Interviewer: The target is a methyltransferase with this sequence: MTCARKPDEQRNAYDEYVTPEWCAEGLYDLIPFPEDWTYLEPCRNSASGVFYSRMPLGSAWGEIQEGVDYLNTEYNHVDCIITNPPYSLAREFVDKALKDADVVIMLLRLNFLESKTRFEWWLDNAPTTVITISKRPSFQSNGRTDGQAYAYFVWDKKNRLGLPPFMWLAPPEADLK

The starting minibinder, 70 residues long, is: MDELERKRLKRLMNWLDRANEAGKPLDKVEATVTRFLRALPEAAEDLAAFAAEKDNPVRRVVKKVAKRFQ

Predicted starting complex, target first:
Amino acid sequence: MTCARKPDEQRNAYDEYVTPEWCAEGLYDLIPFPEDWTYLEPCRNSASGVFYSRMPLGSAWGEIQEGVDYLNTEYNHVDCIITNPPYSLAREFVDKALKDADVVIMLLRLNFLESKTRFEWWLDNAPTTVITISKRPSFQSNGRTDGQAYAYFVWDKKNRLGLPPFMWLAPPEADLK
Amino acid sequence: MDELERKRLKRLMNWLDRANEAGKPLDKVEATVTRFLRALPEAAEDLAAFAAEKDNPVRRVVKKVAKRFQ
């Protein structure tokens, strides 16, 4: 459908949605990602993206604002994908990522698990680990939260990471008080 | 080399020491270093200097690969 709104206005609202550093730092504190694995960040934001900058140099990437549309790009299979996909396309990203990697880690709203329209899909595609984030993250530059609970959803059917089914990611120590 | 590139290089150097302690297959070490230097060949001098600080199987591989990019 052709949108009645200007594309720039939609892009500004979307472009302000950036994963906070502490969310990525916490994930990497919990999981000792092997340096000799291959990685892909399909929505890296930029070369300094919070997940991409923690991957080995030369890791594969996508970002629609940089002209690389993950959903329409062919990639070599990698060991691990880590990203925060756009919410409206989250299922499509997961479906493709499960073909492109052995381990898939997606930062998604917890209510992604609750969708009735995705129920049959979940029966076939249940994550192997859910890592809850114990504080609502702010994805906006102004620090405001969207009031939603988030988690890292992990699909690791070959059990390459050996994670338990549920984990908890603590917020920065300053925020625990 | 910018700040993020320096951080990635430091992580690689730390991993190389752990890889030596763990006895990681040297072909994996070579592939990892080669991938890094293909993306950032200007790090070859730093990796060669790192390799020269000690003598072990992993550092011999690092020295060998770094020479290809110098």

Where do they meet?

Designer: Binder helices 1 and 2 lie against two target stretches, Glu35 to Trp37 and Ser48 to Leu57, which offer acidic side chains, backbone groups and some nonpolar surface. All structures and binding effects here are computed, not measured. Each mutation goes into the template, the best binder so far.

Interviewer: Does R38E help or harm binding?

Designer: Neither, by prediction, so the template stays. Binder position 38, in helix 2, has no steady target contact with either charge. The binder's Arg35 loses touch with target Pro56, at no apparent cost.

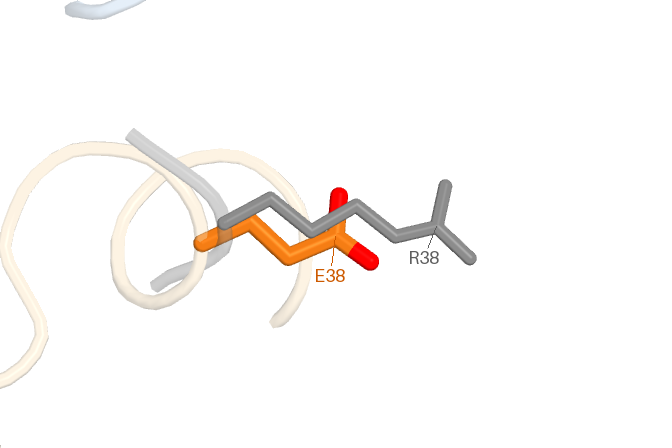
R38E, with the old side chain gray and the new orange; target residues, otherwise blue, are too distant to appear. Throughout, dashed lines are the polar contacts of just the one model drawn; the description keeps to bonds found in a majority of the models.

Interviewer: Is L4Y enhancing, neutral or detrimental?

Designer: Detrimental in the model, so leucine stays. Binder Leu4, in helix 1, rests against target Ser48 and Ser53, while the tyrosine design has no reliable placement. The larger ring may fit poorly there.

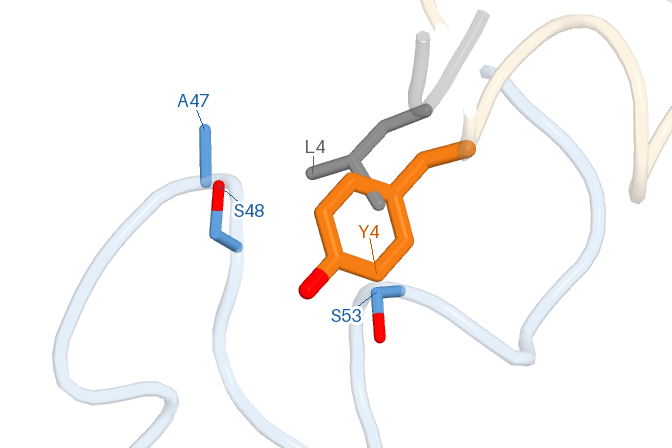
L4Y beside target Ala47, Ser48 and Ser53.

Interviewer: Does E53R improve binding, or is it a liability?

Designer: Neither; it is predicted to be neutral and is not kept. Neither glutamate nor arginine at this spot in binder helix 3 steadily reaches the target, which probably explains the tolerance.

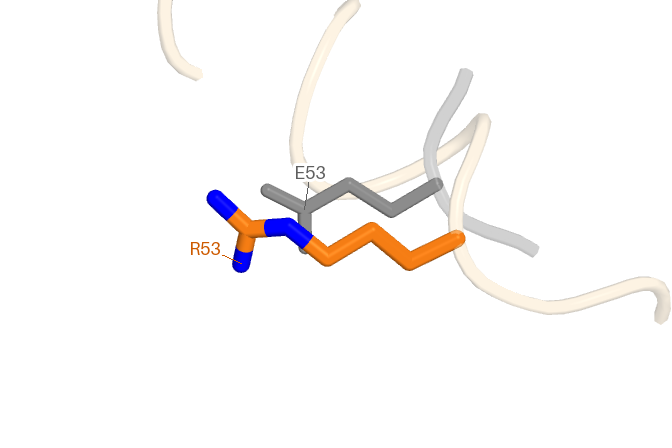
E53R, with no target residue near enough to draw.

Interviewer: Gain, loss or no change from R11W?

Designer: A predicted loss. Binder Arg11, in helix 1, hydrogen-bonds to the backbone of target Ser53 and leans on Arg54. With tryptophan the pose becomes uncertain, perhaps because a rigid ring lacks arginine's flexible polar reach.

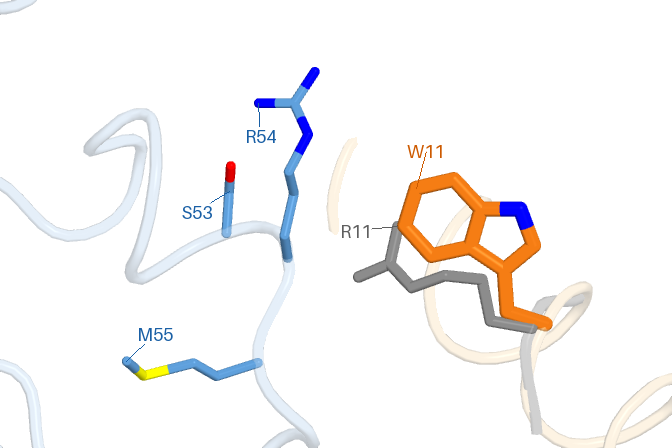
R11W laid onto the template's pose, with target Ser53, Arg54 and Met55.

Interviewer: Does R8E make it bind better?

Designer: No, it is expected to bind worse. Binder Arg8, also in helix 1, hydrogen-bonds to the target backbone at Tyr52 and Met55 and touches Ser53 and Leu57. Glutamate yields no dependable pose; a negative charge plausibly sits badly among backbone carbonyls.

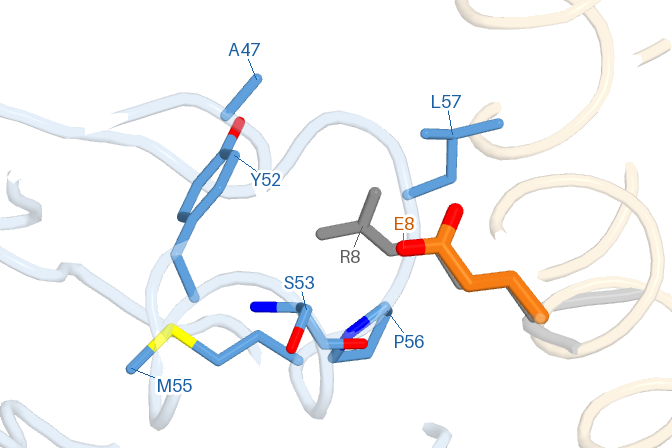
R8E laid onto the template's pose, near target Tyr52, Ser53, Met55 and Leu57.

Interviewer: Tell me plainly whether T32V helps or harms.

Designer: It helps predicted binding, and this design becomes the template. In binder helix 2, Thr32 touches target Glu35, whereas Val32 sits against Asp36. Binder Arg11 gains a salt bridge to target Glu35 and a hydrogen bond to the Met55 backbone, and binder Lys28 bonds to the backbone of target Asp36. Replacing a hydroxyl with a methyl preserves the branched shape and may seat the helix better.

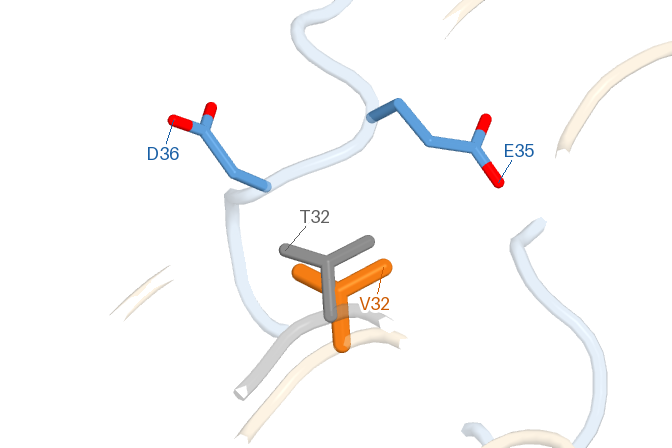
T32V beside target Glu35 and Asp36.

Interviewer: How would you classify W15R?

Designer: Strongly detrimental in the prediction. Binder Trp15, in helix 1, lies across target Glu35 and Asp36. Arginine might seem suited to those acids, yet the design finds no convincing pose, suggesting that the broad ring matters more than complementary charge.

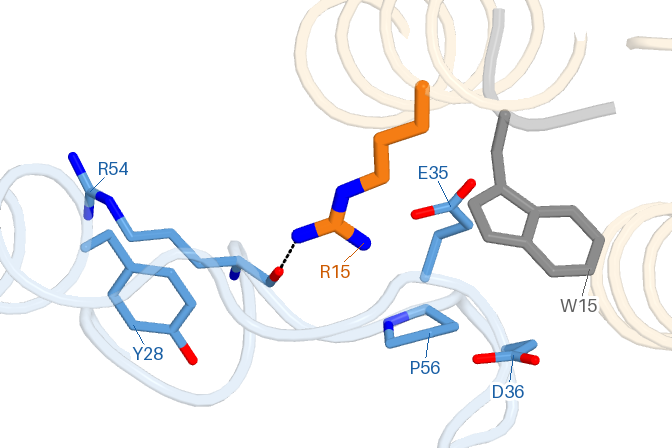
W15R with target Tyr28, Glu35, Asp36, Arg54 and Pro56.

Interviewer: Is R35M an improvement or a liability?

Designer: A severe predicted liability. Binder Arg35, in helix 2, hydrogen-bonds to the target backbone at Glu35 and Trp37 and rests on Pro56 and Gly58. Methionine is long but cannot donate those bonds, which may be why its pose is unresolved.

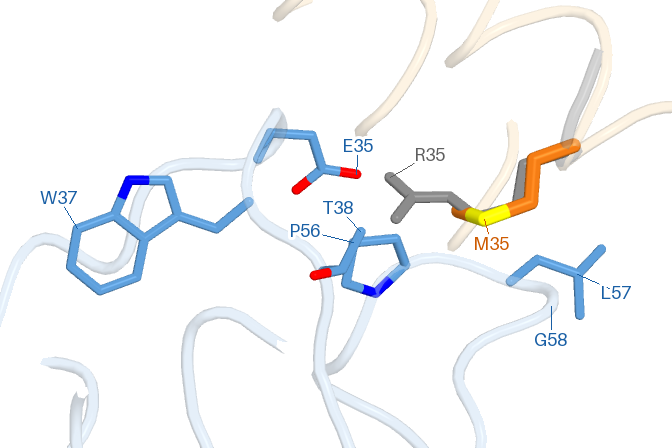
R35M near target Glu35, Trp37, Pro56 and Gly58.

Interviewer: Does R8A bring a gain, a loss or no change?

Designer: Essentially no change in modeled binding, and the template keeps arginine. Alanine gives up bonds to the target backbone at Tyr52, Ser53 and Met55, retaining only the Leu57 contact. Binder Leu4 picks up target Ser48, while binder Arg11 loses its bridge to target Glu35. Arg8's hydrogen bonds therefore look dispensable in this binder, and glutamate's penalty probably reflects what it introduces.

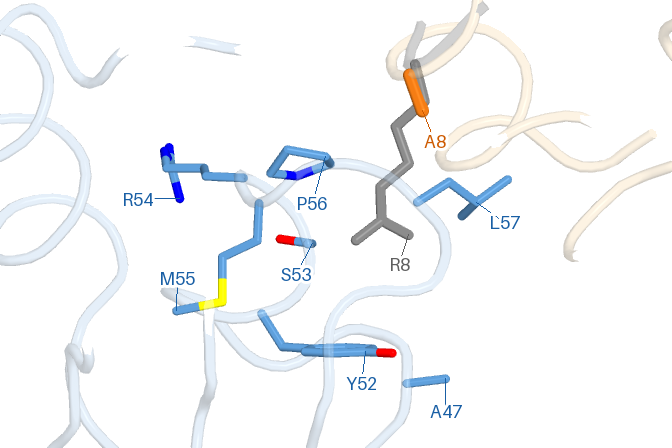
R8A near target Tyr52, Ser53, Met55 and Leu57.

Interviewer: Does binding go up with L4T?

Designer: No, it is predicted to fall. Binder Leu4 touches target Ser53 in this template, while the shorter, more polar threonine holds no steady contact, apparently lacking the reach.

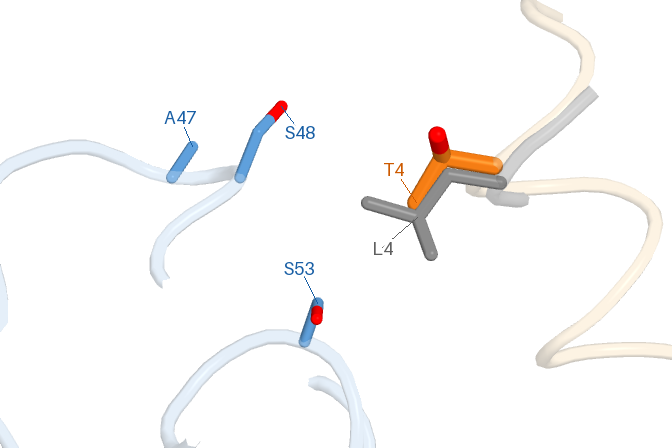
L4T beside target Ala47, Ser48 and Ser53.

Interviewer: Does L4I help or harm?

Designer: It harms computed binding. Isoleucine keeps target Ser53 and adds Ser48, but binder Arg11 loses its bridge to target Glu35 and its bond to the Met55 backbone. Branching nearer the backbone may change how helix 1 sits.

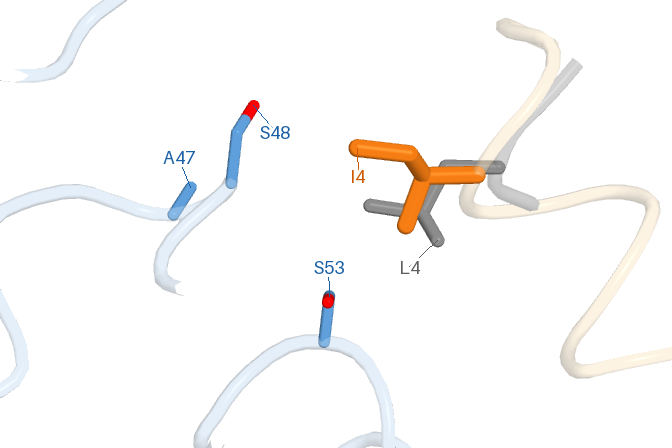
L4I beside target Ala47, Ser48 and Ser53.

Interviewer: Enhancing, neutral or detrimental for K64E?

Designer: Strongly enhancing, by prediction, and it joins T32V in the template. Neither lysine nor glutamate at this position in binder helix 4 steadily touches the target, yet the pose shifts. Binder Lys7 gains packing and a salt bridge with target Glu25, and binder Leu4 moves from target Ser53 to Arg54. Binder Arg8 loses its bond to target Tyr52 and its packing against Ser53. The contacts do not explain how a remote mutation does this.

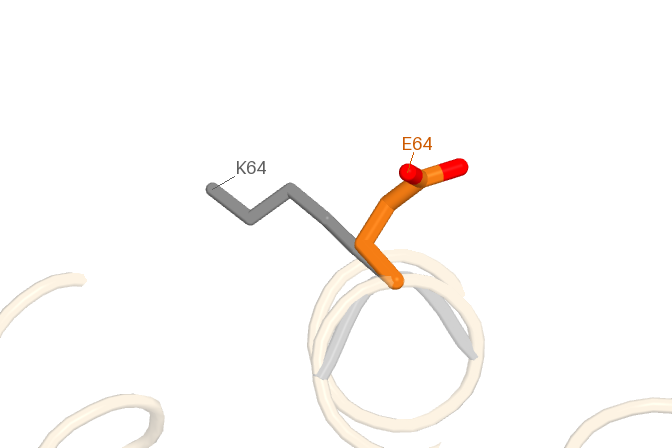
K64E, with the old binder laid onto the new pose and no target residue near enough to draw.

Interviewer: Does R35D improve binding, or is it a liability?

Designer: It is a major liability in the model. Binder Arg35 now bonds to the backbone of target Glu35 and lies against Pro56 and Leu57. Aspartate gives no trustworthy pose; it is short, cannot donate that bond and may be repelled by the target's acids.

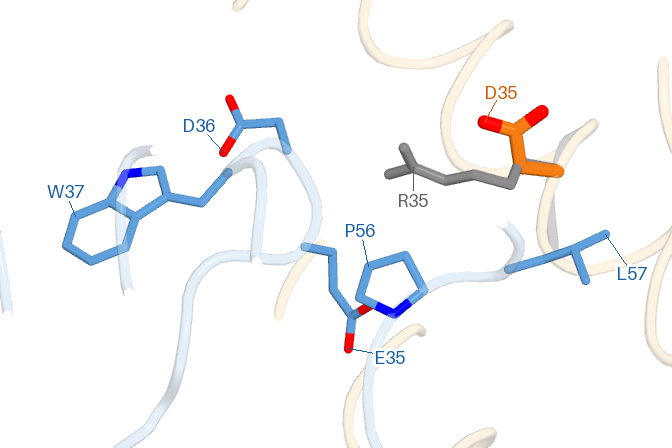
R35D laid onto the template's pose, near target Glu35, Asp36, Pro56 and Leu57.

Interviewer: Gain, loss or no change from R8V?

Designer: A large predicted loss. Binder Arg8 only grazes target Ser53 and Met55 here; valine settles against Leu57, and the pose shifts. Binder Arg11 regains its links to target Glu35 and Met55, but binder Lys7 leaves target Glu25, and binder Leu4 returns from target Arg54 to Ser53. Since alanine is tolerated in the earlier template, the cost may lie in disturbing the newer pose.

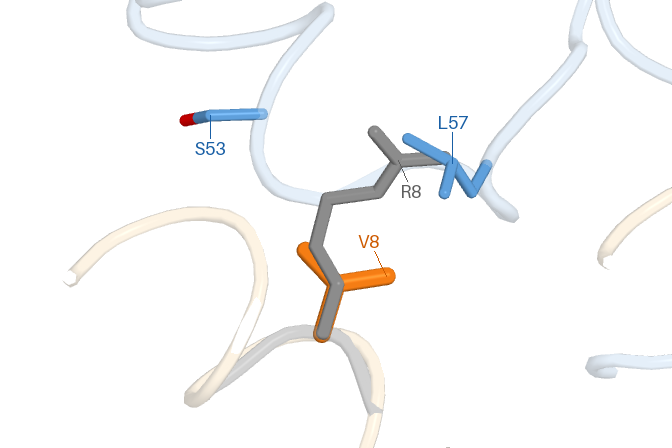
R8V with target Ser53 and Leu57, the old binder laid onto the new pose.

Interviewer: Does L4F make it bind better?

Designer: No, it is expected to bind far worse. Phenylalanine sits on target Ser48 and Ser53 instead of Arg54. Binder Arg8 recovers bonds to the target backbone at Tyr52 and Met55, but binder Lys7 and Arg11 both lose salt bridges to target Glu25, seemingly a poor trade.

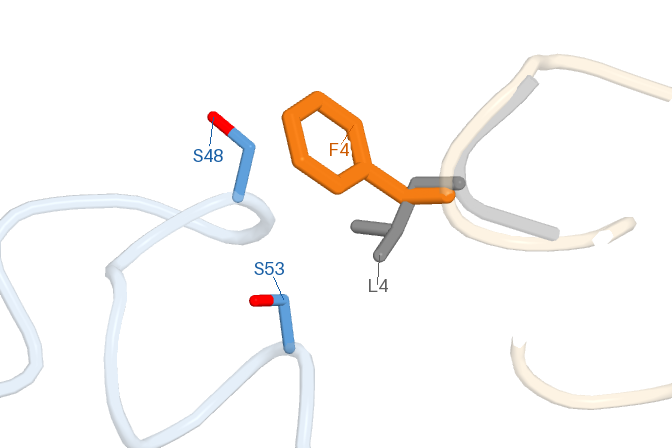
L4F with target Ser48 and Ser53, the old binder laid onto the new pose.

Interviewer: Help or harm from R35V?

Designer: Great harm to predicted binding. Arginine's backbone bond to target Glu35 and its contacts with Pro56 and Leu57 vanish, and valine makes nothing steady in their place. With methionine and aspartate also faring badly, the position appears to need both length and a hydrogen-bond donor.

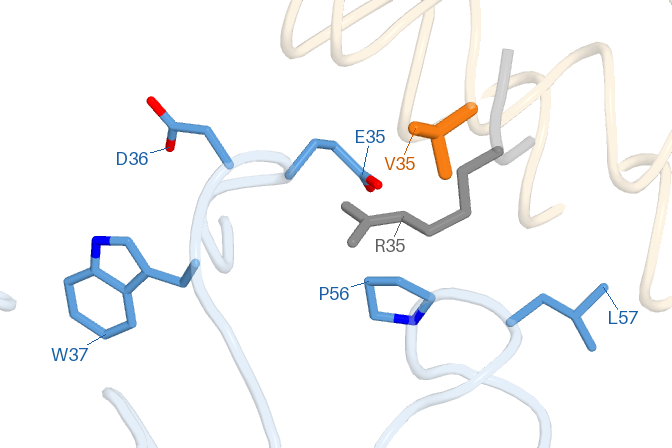
R35V near target Glu35, Pro56 and Leu57.

Interviewer: How do you classify L4K?

Designer: Highly detrimental in the model. Leucine rests against target Arg54, whereas lysine leaves the binder without a reliable placement, possibly because it brings two positive charges together.

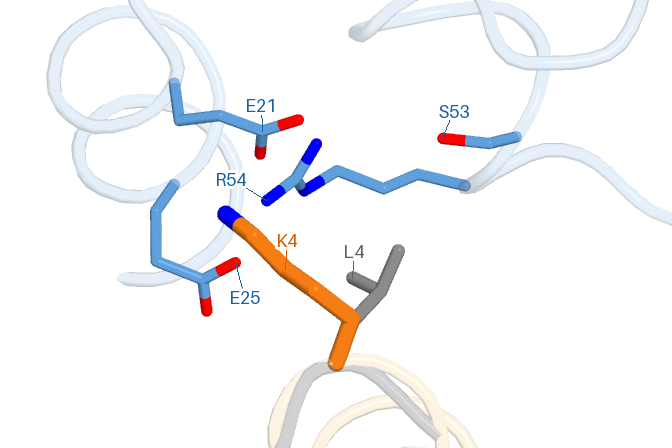
L4K laid onto the template's pose, with target Glu21, Glu25, Ser53 and Arg54.

Interviewer: Is V32H an improvement or a liability?

Designer: A large predicted liability. Histidine keeps valine's contacts with target Glu35 and Asp36, adding Pro56 and a bond to the Glu35 backbone. But the pose shifts: binder Lys7 leaves target Glu25, binder Leu4 slides from target Arg54 to Ser53, and binder Arg8 returns to target Tyr52 and Ser53. The bulkier ring may gain local contacts at the expense of the overall fit.

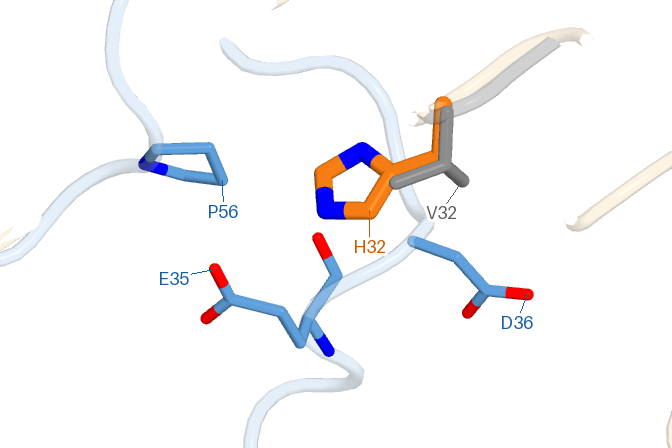
V32H with target Glu35, Asp36 and Pro56, the old binder laid onto the new pose.

Interviewer: Which design ranks best overall?

Designer: The one carrying T32V and K64E, which has a confidently modeled interface and is predicted to bind far better than the start. Its sequence is: MDELERKRLKRLMNWLDRANEAGKPLDKVEAVVTRFLRALPEAAEDLAAFAAEKDNPVRRVVKEVAKRFQ

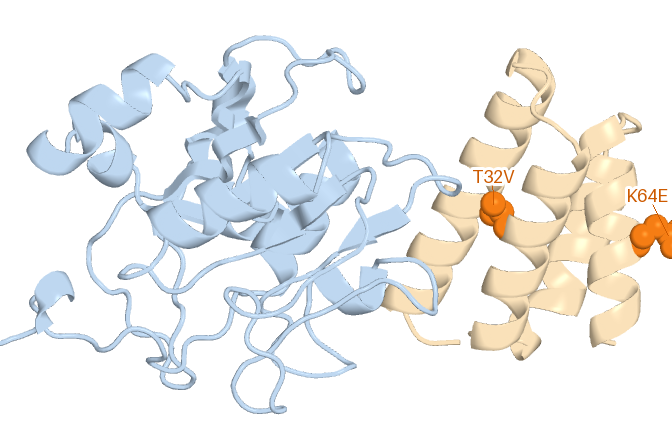
The final complex, with the target pale blue, the binder pale orange and the T32V and K64E side chains as orange spheres.

Interviewer: What does this target want from a binder?

Designer: The predictions favor covering target Glu35 and Asp36 with a broad ring, binder Trp15, and a compact nonpolar side chain, binder Val32, while binder Lys24 pairs with that aspartate. They favor arginine at binder position 35 to reach the target backbone, positive charges at 7 and 11 for target Glu25, and leucine at 4 against target Arg54. Glutamate at binder position 64 is favored too, for unclear reasons.

They disfavor replacing binder Leu4, Arg11, Trp15 or Arg35, placing glutamate or valine at 8, and placing histidine at 32. Extra contacts elsewhere do not appear to compensate when the binder pulls away from target Glu25.